# Reshaping a minibinder for a heavy metal response regulator

The target was a two-component heavy metal response transcriptional regulator of the winged helix family, from Katanobacteria. The sequence used may represent just one domain.

Target sequence: MKRILIVEDEISLNDSLKGALLDANFEVEQAYNGLEGLSFALNHDFDLIILDILMPTKDGYDFIYNYTFKKEKPLPILVLSNLSGLEDKMKQYTKVKLSYMVKAEVSLDTIVKKVKSLTK

The site lay mainly on two helices and their adjoining loops. It mixed nonpolar side chains, including Leu35, Leu38 and Phe69, with charged ones such as Glu36, Lys58, Asp62 and Lys70. The binder was a helical protein of 92 residues.

Starting binder: SEMEEAQEKVYEIDPDIADALVNVLEMIFQGKDKKEIIKALEETKKRVKKVKKAVKELKKEAKSEAVKEFYQDQIDNLDYYISILEKKLAAQ

Modelled complex:
């Protein structure tokens, strides 16, 4: 059974993602900020991280930086964003496999399908 | 690259600063003695202050606006994480 870490500060979306992933037979852990995300990601084993990169405090970018410098083999990260066009900034984090989705353009079902593809 | 070099310079100032922040958070979650948590937080805050001072000097020397922004983000996020820890400790 594959285990997913969700790092998302919006409680309703975080809970909706968890519910959809549980229904798809994933194990799920939830973090609501970058520091909680780092605590889980550095101390426990996962197969994929879902990360909301667009935050008022730039919390998501700091998560990627700290995680990838501490982990020799960082996990794939599915980045969710409200905005398109952030891909160039994200290329600066070359130590990790990043996949990118615009939240407003995708359904929960589409996100779950992507998670299945990234964890196969 | 210039960005990779900047990332390494920040990391090398205190490679375990993220671990120290996480440790304080873990102590809170585990319900450790409040005096022990306060002591660990104050020690971590001293380390954060030193890292911020060093990063501010790196920012002054940086030529690229992208690198300057990265350094400022590091400073801001260290302050943000301390604020999270203080808020969670106060809620106990």
């Amino acid at each position: 059974m594959k285990r997913i870490l969700i790092v998302e500060d919006e409680i309703s979306l975080n809970d909706s993602l968890k519910g959809a992933l549980l229904d798809a037979n994933f194990e799920v852990e939830q973090a609501y900020n970058g520091l909680e995300g780092l605590s889980f990601a550095l101390n426990h084993d996962f197969d994929l991280i879902i990360l909301d990169i667009l935050m008022p405090t730039k919390d998501g970018y700091d998560f990627i930086y700290n995680y990838t410098f501490k982990k020799e083999k960082p996990l794939p990260i599915l980045v969710l964003s409200n905005l398109s066009g952030l891909e160039d900034k994200m290329k600066q984090y070359t130590k990790v496999k990043l996949s990118y989705m615009v939240k407003a353009e995708v359904s929960l079902d589409t996100i779950v399908k992507k998670v299945k593809s990234l964890t196969k | 690259s210039e960005m990779e070099e900047a990332q390494e310079k920040v990391y090398e100032i205190d490679p375990d600063i993220a671990d120290a922040l996480v440790n304080v958070l873990e102590m809170i979650f585990q319900g450790k003695d409040k005096k022990e948590i306060i002591k660990a937080l104050e020690e971590t805050k001293k380390r954060v202050k030193k890292v911020k001072k060093a990063v501010k000097e790196l920012k002054k020397e940086a030529k690229s606006e992208a690198v300057k922004e990265f350094y400022q983000d590091q400073i801001d996020n260290l302050d943000y994480y301390i604020s999270i820890l203080e808020k969670k400790l106060a809620a106990q």

All structures and binding outcomes described here were computed by a prediction model, and none was measured. Each variant was made from, and compared with, the best design so far, called the baseline.

## 1. Glu69Gln

Glu69, on the binder's fourth helix, formed a salt bridge with target Lys58. Changing it to glutamine reduced predicted binding, so the starting design remained the baseline. Gln69 only grazed Lys58, and binder Phe70 lost contact with target Tyr65. Glutamine is similar in size but neutral, making the lost charge pair the likely cause.

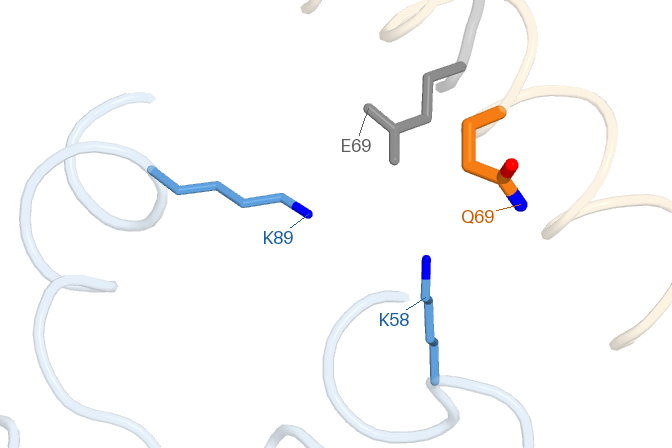
Glu69Gln near target Lys58 and Lys89, with the old side chain gray, the new one orange and target residues blue. Dashes in these pictures mark polar contacts in a single prediction; the text goes by what most predictions agree on, which may be fewer bonds.

## 2. Lys88Arg

Farther along that helix, Lys88 paired with target Glu36. With arginine in its place, computed binding went down sharply, and the variant was dropped. The binder could not be placed reliably, leaving no contacts to explain why a substitution that preserved the charge cost so much.

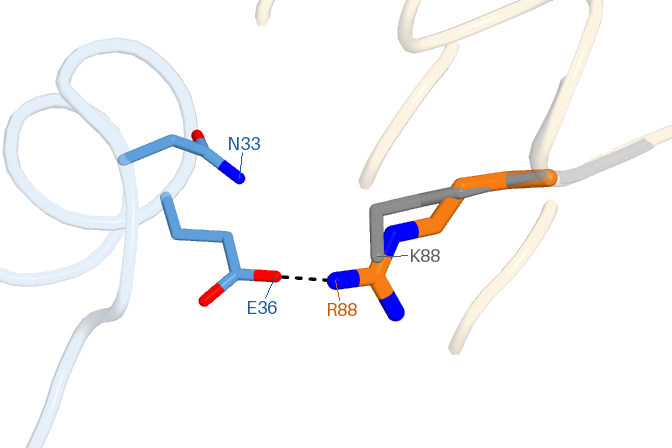
Lys88Arg beside target Asn33 and Glu36.

## 3. Ile84Ser

Ile84, also on the fourth helix, rested against Asn33 in a target loop. Serine made the modelled interaction much weaker and was not kept. No dependable arrangement of the complex emerged, but a small polar side chain probably covered too little of this surface.

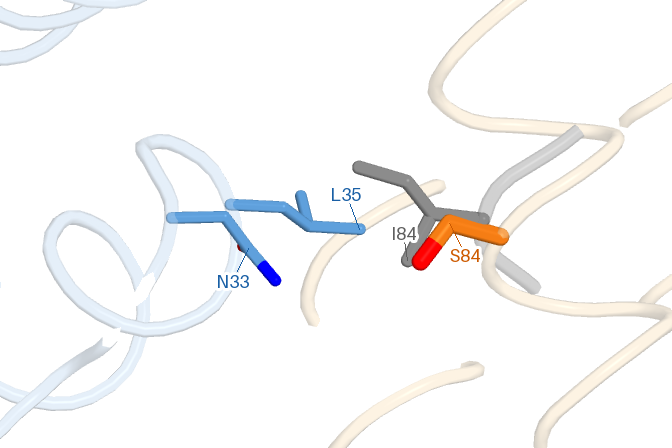
Ile84Ser with target Asn33 and Leu35.

## 4. Val22Pro

On the binder's second helix, Val22 sat against target Leu38 and Ser39. Proline was expected to reduce affinity greatly, so valine stayed. The binder's position became uncertain. Proline lacks the backbone NH needed for helical hydrogen bonding and may have distorted the helix.

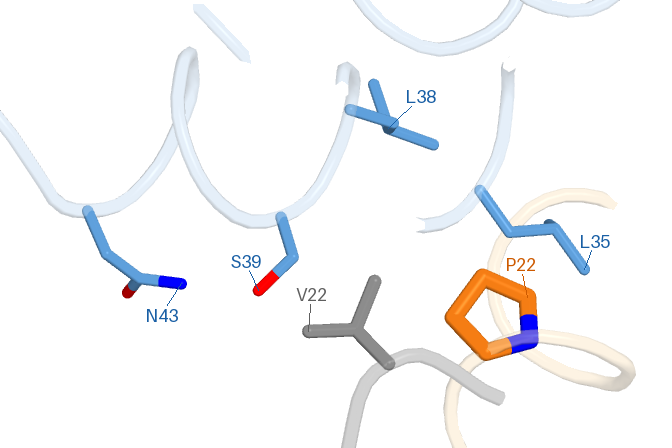
Val22Pro among target Leu35, Leu38, Ser39 and Asn43.

## 5. Tyr81Lys

Tyr81, on the fourth helix, lay across target Gly34, Leu35, Asp59 and Asp62, and hydrogen-bonded to the last of these. Lysine improved predicted binding, and this variant became the baseline.

Lys81 formed a salt bridge with Asp62, and the binder shifted. Its second helix gained contacts with target Leu35 and Ser39, while its first lost some with target Tyr65, Phe69 and Gln92. A slender, positive side chain plausibly suited the acidic patch, though the repositioning may also have contributed.

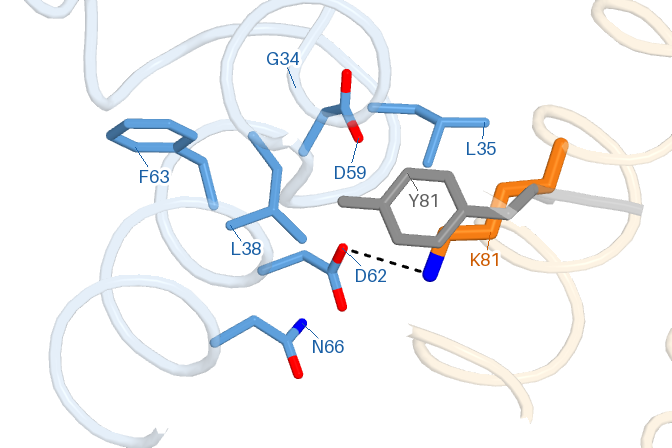
Tyr81Lys with surrounding target residues, including Leu35, Asp59 and Asp62.

## 6. Lys81Arg

Arginine next replaced Lys81, the new partner of target Asp62. Computed binding fell steeply, and lysine was retained. The model found no convincing placement for the variant. Positive charge alone was apparently insufficient, perhaps because arginine's broad, flat tip did not fit where lysine's compact one did.

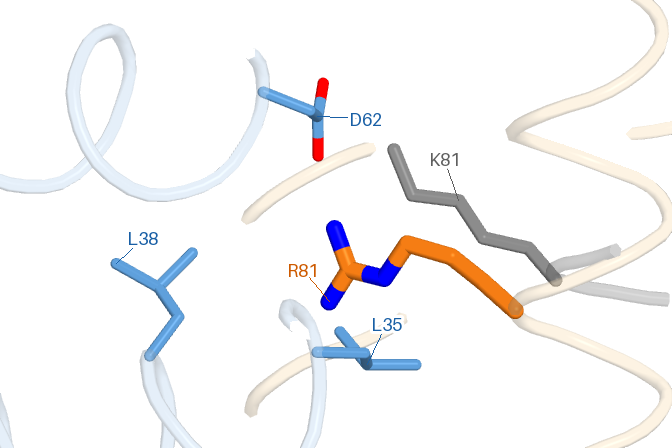
Lys81Arg laid onto the baseline's pose, with target Leu35, Leu38 and Asp62.

## 7. Ile84His

In the current baseline, binder Ile84 touched both Asn33 and Leu35 of the target. Histidine greatly reduced predicted binding and was discarded. It hydrogen-bonded to Asn33 but left Leu35, and the binder shifted, trading second-helix contacts for first-helix ones. The polar bond seemingly could not replace isoleucine's nonpolar fit.

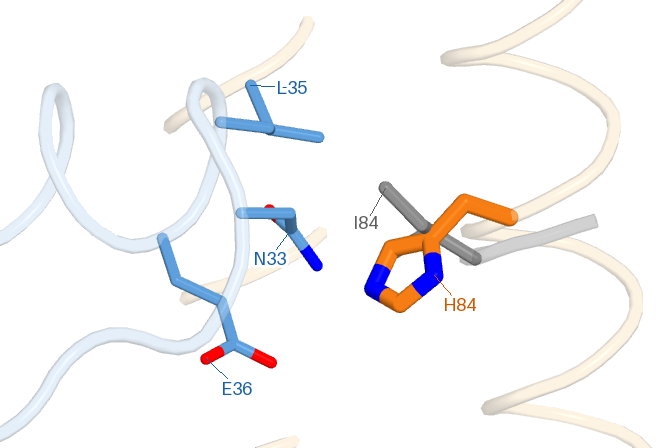
Ile84His near target Asn33, Leu35 and Glu36.

## 8. Phe29Arg

Phe29, on the binder's second helix, leaned against target Phe40 and His44. The modelled interaction got stronger with arginine, which joined Lys81 in the baseline.

Arg29 still lay against Phe40 and added a hydrogen bond to target Ser39. Elsewhere, the first helix regained some contacts and the second lost some. Arginine probably helped by offering both a long surface for the aromatic ring and a polar tip for the hydroxyl.

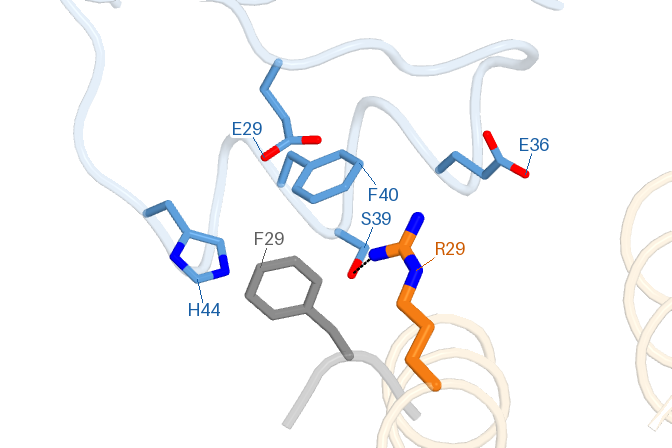
Phe29Arg with nearby target residues, including Ser39, Phe40 and His44.

## 9. Leu85Glu

Leu85, on the fourth helix, made a nonpolar contact with target Leu35. Glutamate sent computed binding far down, and the baseline stood. There was no trustworthy complex to inspect, but a charge is costly to bury against leucine, and nearby target Glu36 may have repelled it.

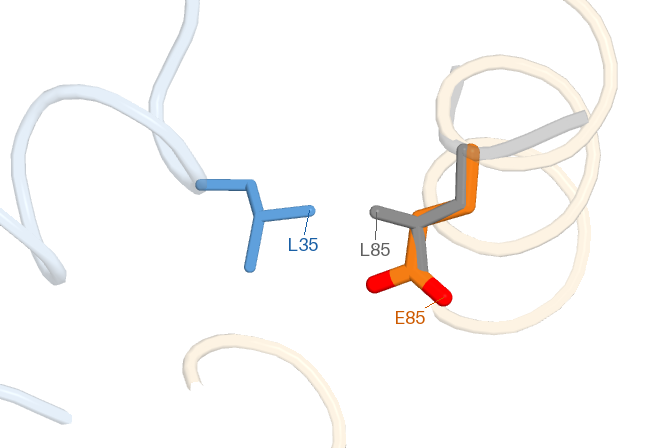
Leu85Glu laid onto the baseline's pose beside target Leu35.

## 10. Gln74Lys

Gln74, on the fourth helix, only brushed target Asp62 and Tyr65. Lysine was expected to enhance affinity and was carried forward with Arg29 and Lys81.

Lys74 formed a salt bridge to Asp62, alongside that of Lys81. The second helix also gained contacts with target Leu35, Ser39 and Asn43 as the first helix gave some up. Turning a marginal contact into a charge pair was the likely benefit.

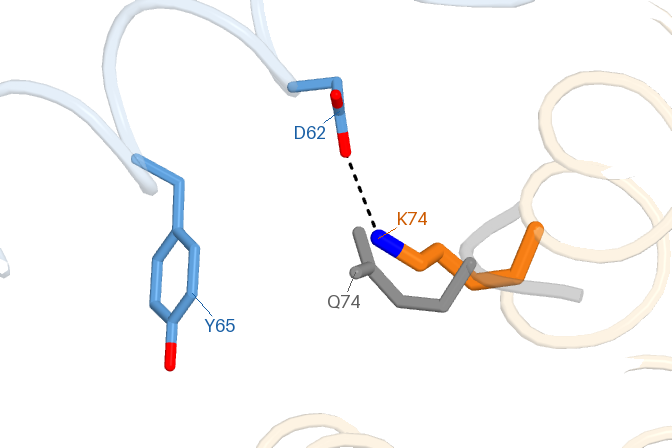
Gln74Lys beside target Asp62 and Tyr65.

## 11. Gln7Phe

Gln7, on the binder's first helix, lay against target Tyr65. Predicted binding was much reduced with phenylalanine, so glutamine remained. The model could not settle on a bound arrangement, and the cause is unclear. A rigid ring may have been harder to accommodate than a flexible amide.

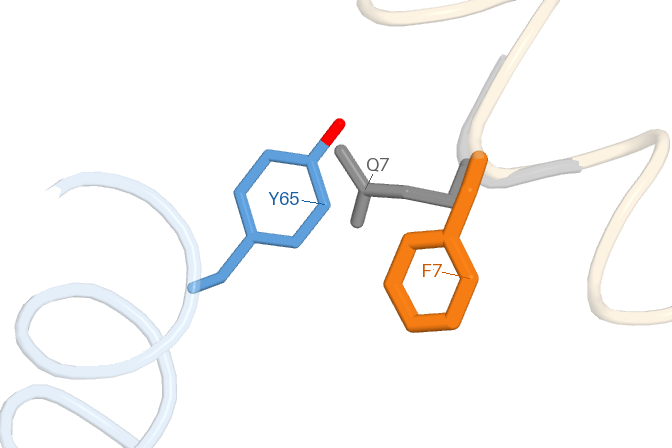
Gln7Phe laid onto the baseline's pose next to target Tyr65.

## 12. Leu25Ala

Leu25, on the second helix, spanned target Leu35, Glu36 and Ser39. Trimming it to alanine made the modelled interaction far weaker, and leucine was kept. The binder no longer had a well-defined position, possibly because a methyl group left a gap between the facing helices.

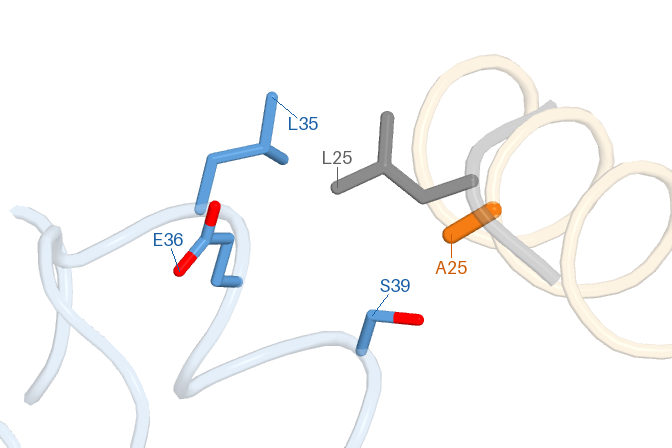
Leu25Ala laid onto the baseline's pose, with target Leu35, Glu36 and Ser39.

## 13. Lys74Arg

Binder Lys74 was paired with target Asp62. When arginine replaced it, computed binding dropped a long way, and the substitution was rejected.

Arg74 kept the salt bridge and also reached target Tyr65. The first helix gained contacts, but the second lost some with target Ser39, Asn43 and His44. The local contacts did not explain the drop, though the larger side chain may have changed how the binder sat.

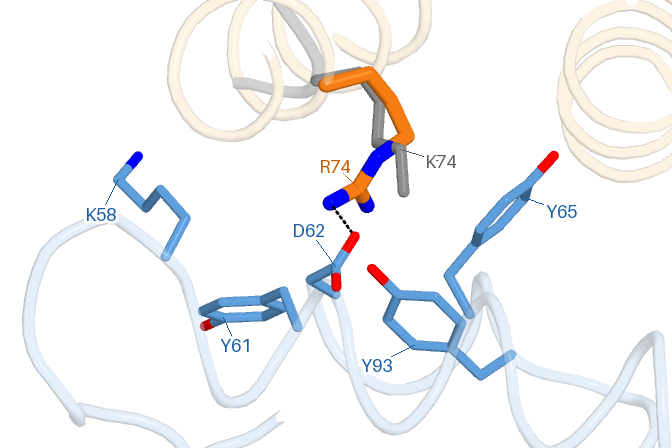
Lys74Arg, with the old binder laid onto the new pose, near target residues including Asp62 and Tyr65.

## 14. Ile84Trp

Binder Ile84, still against target Asn33 and Leu35, was changed to tryptophan. This was expected to reduce affinity markedly, so isoleucine stayed. Trp84 touched Leu35 but lost Asn33, and contacts again moved from the second helix to the first. Together with serine and histidine, it suggested a position suited to a nonpolar side chain of moderate size.

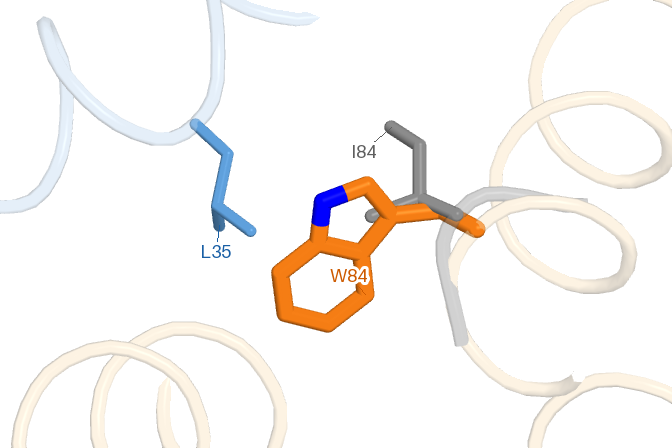
Ile84Trp beside target Leu35, with the old binder laid onto the new pose.

## 15. Asp73Asn

Asp73, on the fourth helix, touched target Lys58, although their salt bridge from the starting design was gone. Predicted binding was essentially unchanged with asparagine, and the baseline kept aspartate. Asn73 made the same contact, suggesting that the charge mattered little in this arrangement.

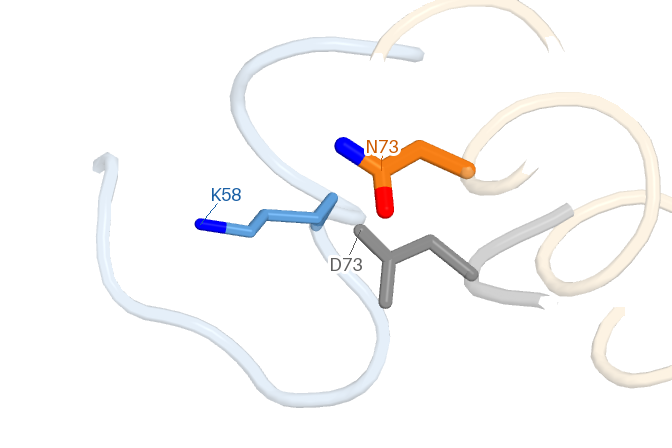
Asp73Asn next to target Lys58.

## 16. Lys81Tyr

This substitution returned binder Lys81, salt-bridged to target Asp62, to its original tyrosine. The modelled interaction became much weaker, and lysine held its place. Unlike the starting design, this variant could not be positioned reliably. Arg29 and Lys74 may have favored an arrangement that no longer suited the ring.

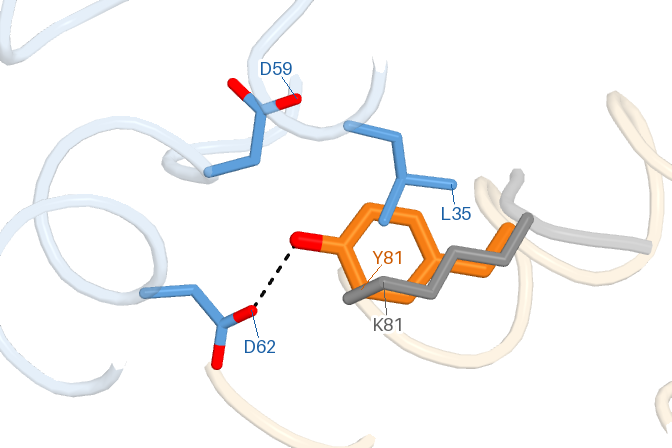
Lys81Tyr with target Leu35, Asp59 and Asp62.

## 17. Ala18Gly

Ala18, on the second helix, made only glancing contact with target Asn66 and Lys70. Computed binding went down heavily with glycine, which was not adopted. Gly18 just reached target Leu38, and the second helix lost packing as polar contacts formed elsewhere. Glycine's flexibility may have destabilized that helix.

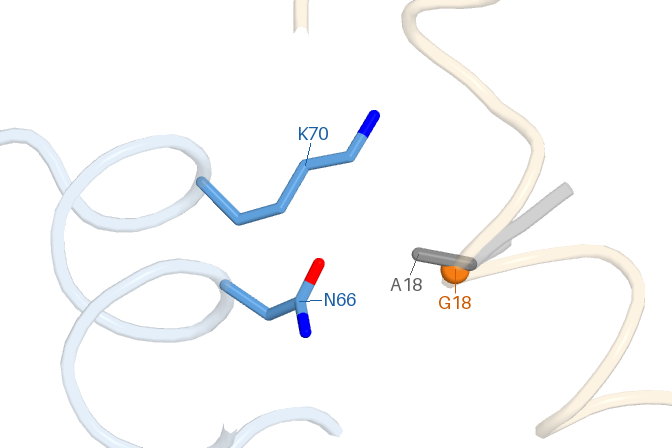
Ala18Gly near target Asn66 and Lys70.

## 18. Glu26Ile

Glu26, on the second helix, touched target Asn43 and hydrogen-bonded to target His44. Isoleucine reduced predicted binding severely, leaving the baseline as it was. Ile26 kept the Asn43 contact, but its side chain could not form a hydrogen bond, a likely drawback on this polar surface.

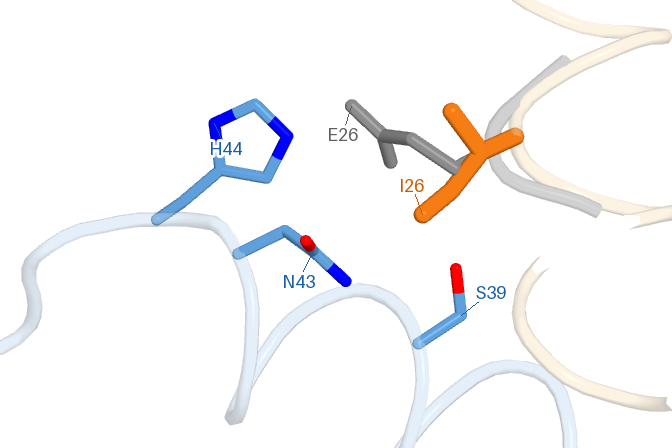
Glu26Ile with target Ser39, Asn43 and His44.

## 19. Asp76Ala

Asp76, on the fourth helix, rested against target Thr57. Computed binding held about level with alanine, which was not carried forward. Ala76 still touched Thr57, so the carboxylate seemed dispensable. Several other contacts changed, including a switch in binder Glu26's hydrogen bond from target His44 to Ser39.

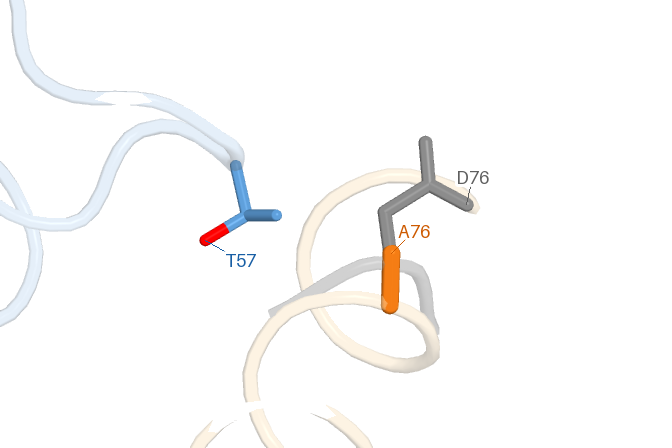
Asp76Ala beside target Thr57.

## The resulting design

The best design was variant 10, carrying Phe29Arg + Gln74Lys + Tyr81Lys. Its predicted binding was greatly improved over the start, and its interface was modelled with confidence.

Final binder: SEMEEAQEKVYEIDPDIADALVNVLEMIRQGKDKKEIIKALEETKKRVKKVKKAVKELKKEAKSEAVKEFYQDKIDNLDYKISILEKKLAAQ

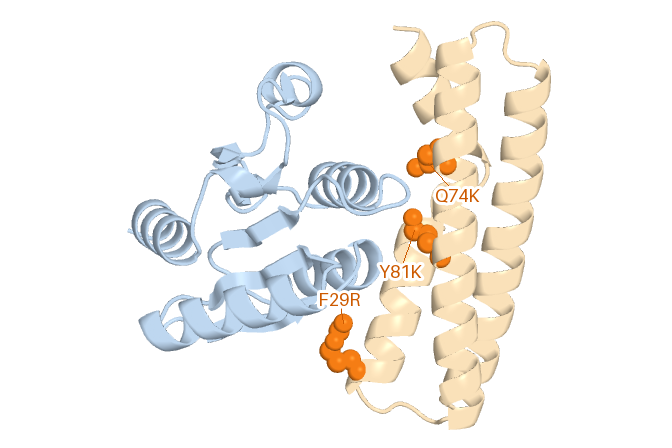
The final complex, with the target pale blue, the binder pale orange and the side chains of Phe29Arg + Gln74Lys + Tyr81Lys as orange spheres.

## What this target wants from a binder

The predictions favored lysines at binder positions 74 and 81, both paired with target Asp62. Nearby, binder Asn77 hydrogen-bonded to target Thr57 and Asp59, and binder Tyr80 covered target Asn33 and Asp59, although neither position was varied.

Around target Leu35 and Leu38, they favored keeping the binder's aliphatic side chains: Val22, Leu25, Ile84 and Leu85. Toward target Ser39 and His44, they preferred side chains that could both pack and hydrogen-bond, namely binder Glu26 and Arg29. The negative charges at binder positions 73 and 76 each appeared optional, whereas Glu69 seemed useful in the starting design.

The changes to avoid, according to the predictions, were proline or glycine at the tested second-helix sites, a smaller residue at 25, a nonpolar one at 26, an acid at 85, phenylalanine at 7, and polar or oversized replacements at 84. They also disfavored arginine for lysine at 74, 81 and 88, suggesting that a side chain's shape mattered here as well as its charge.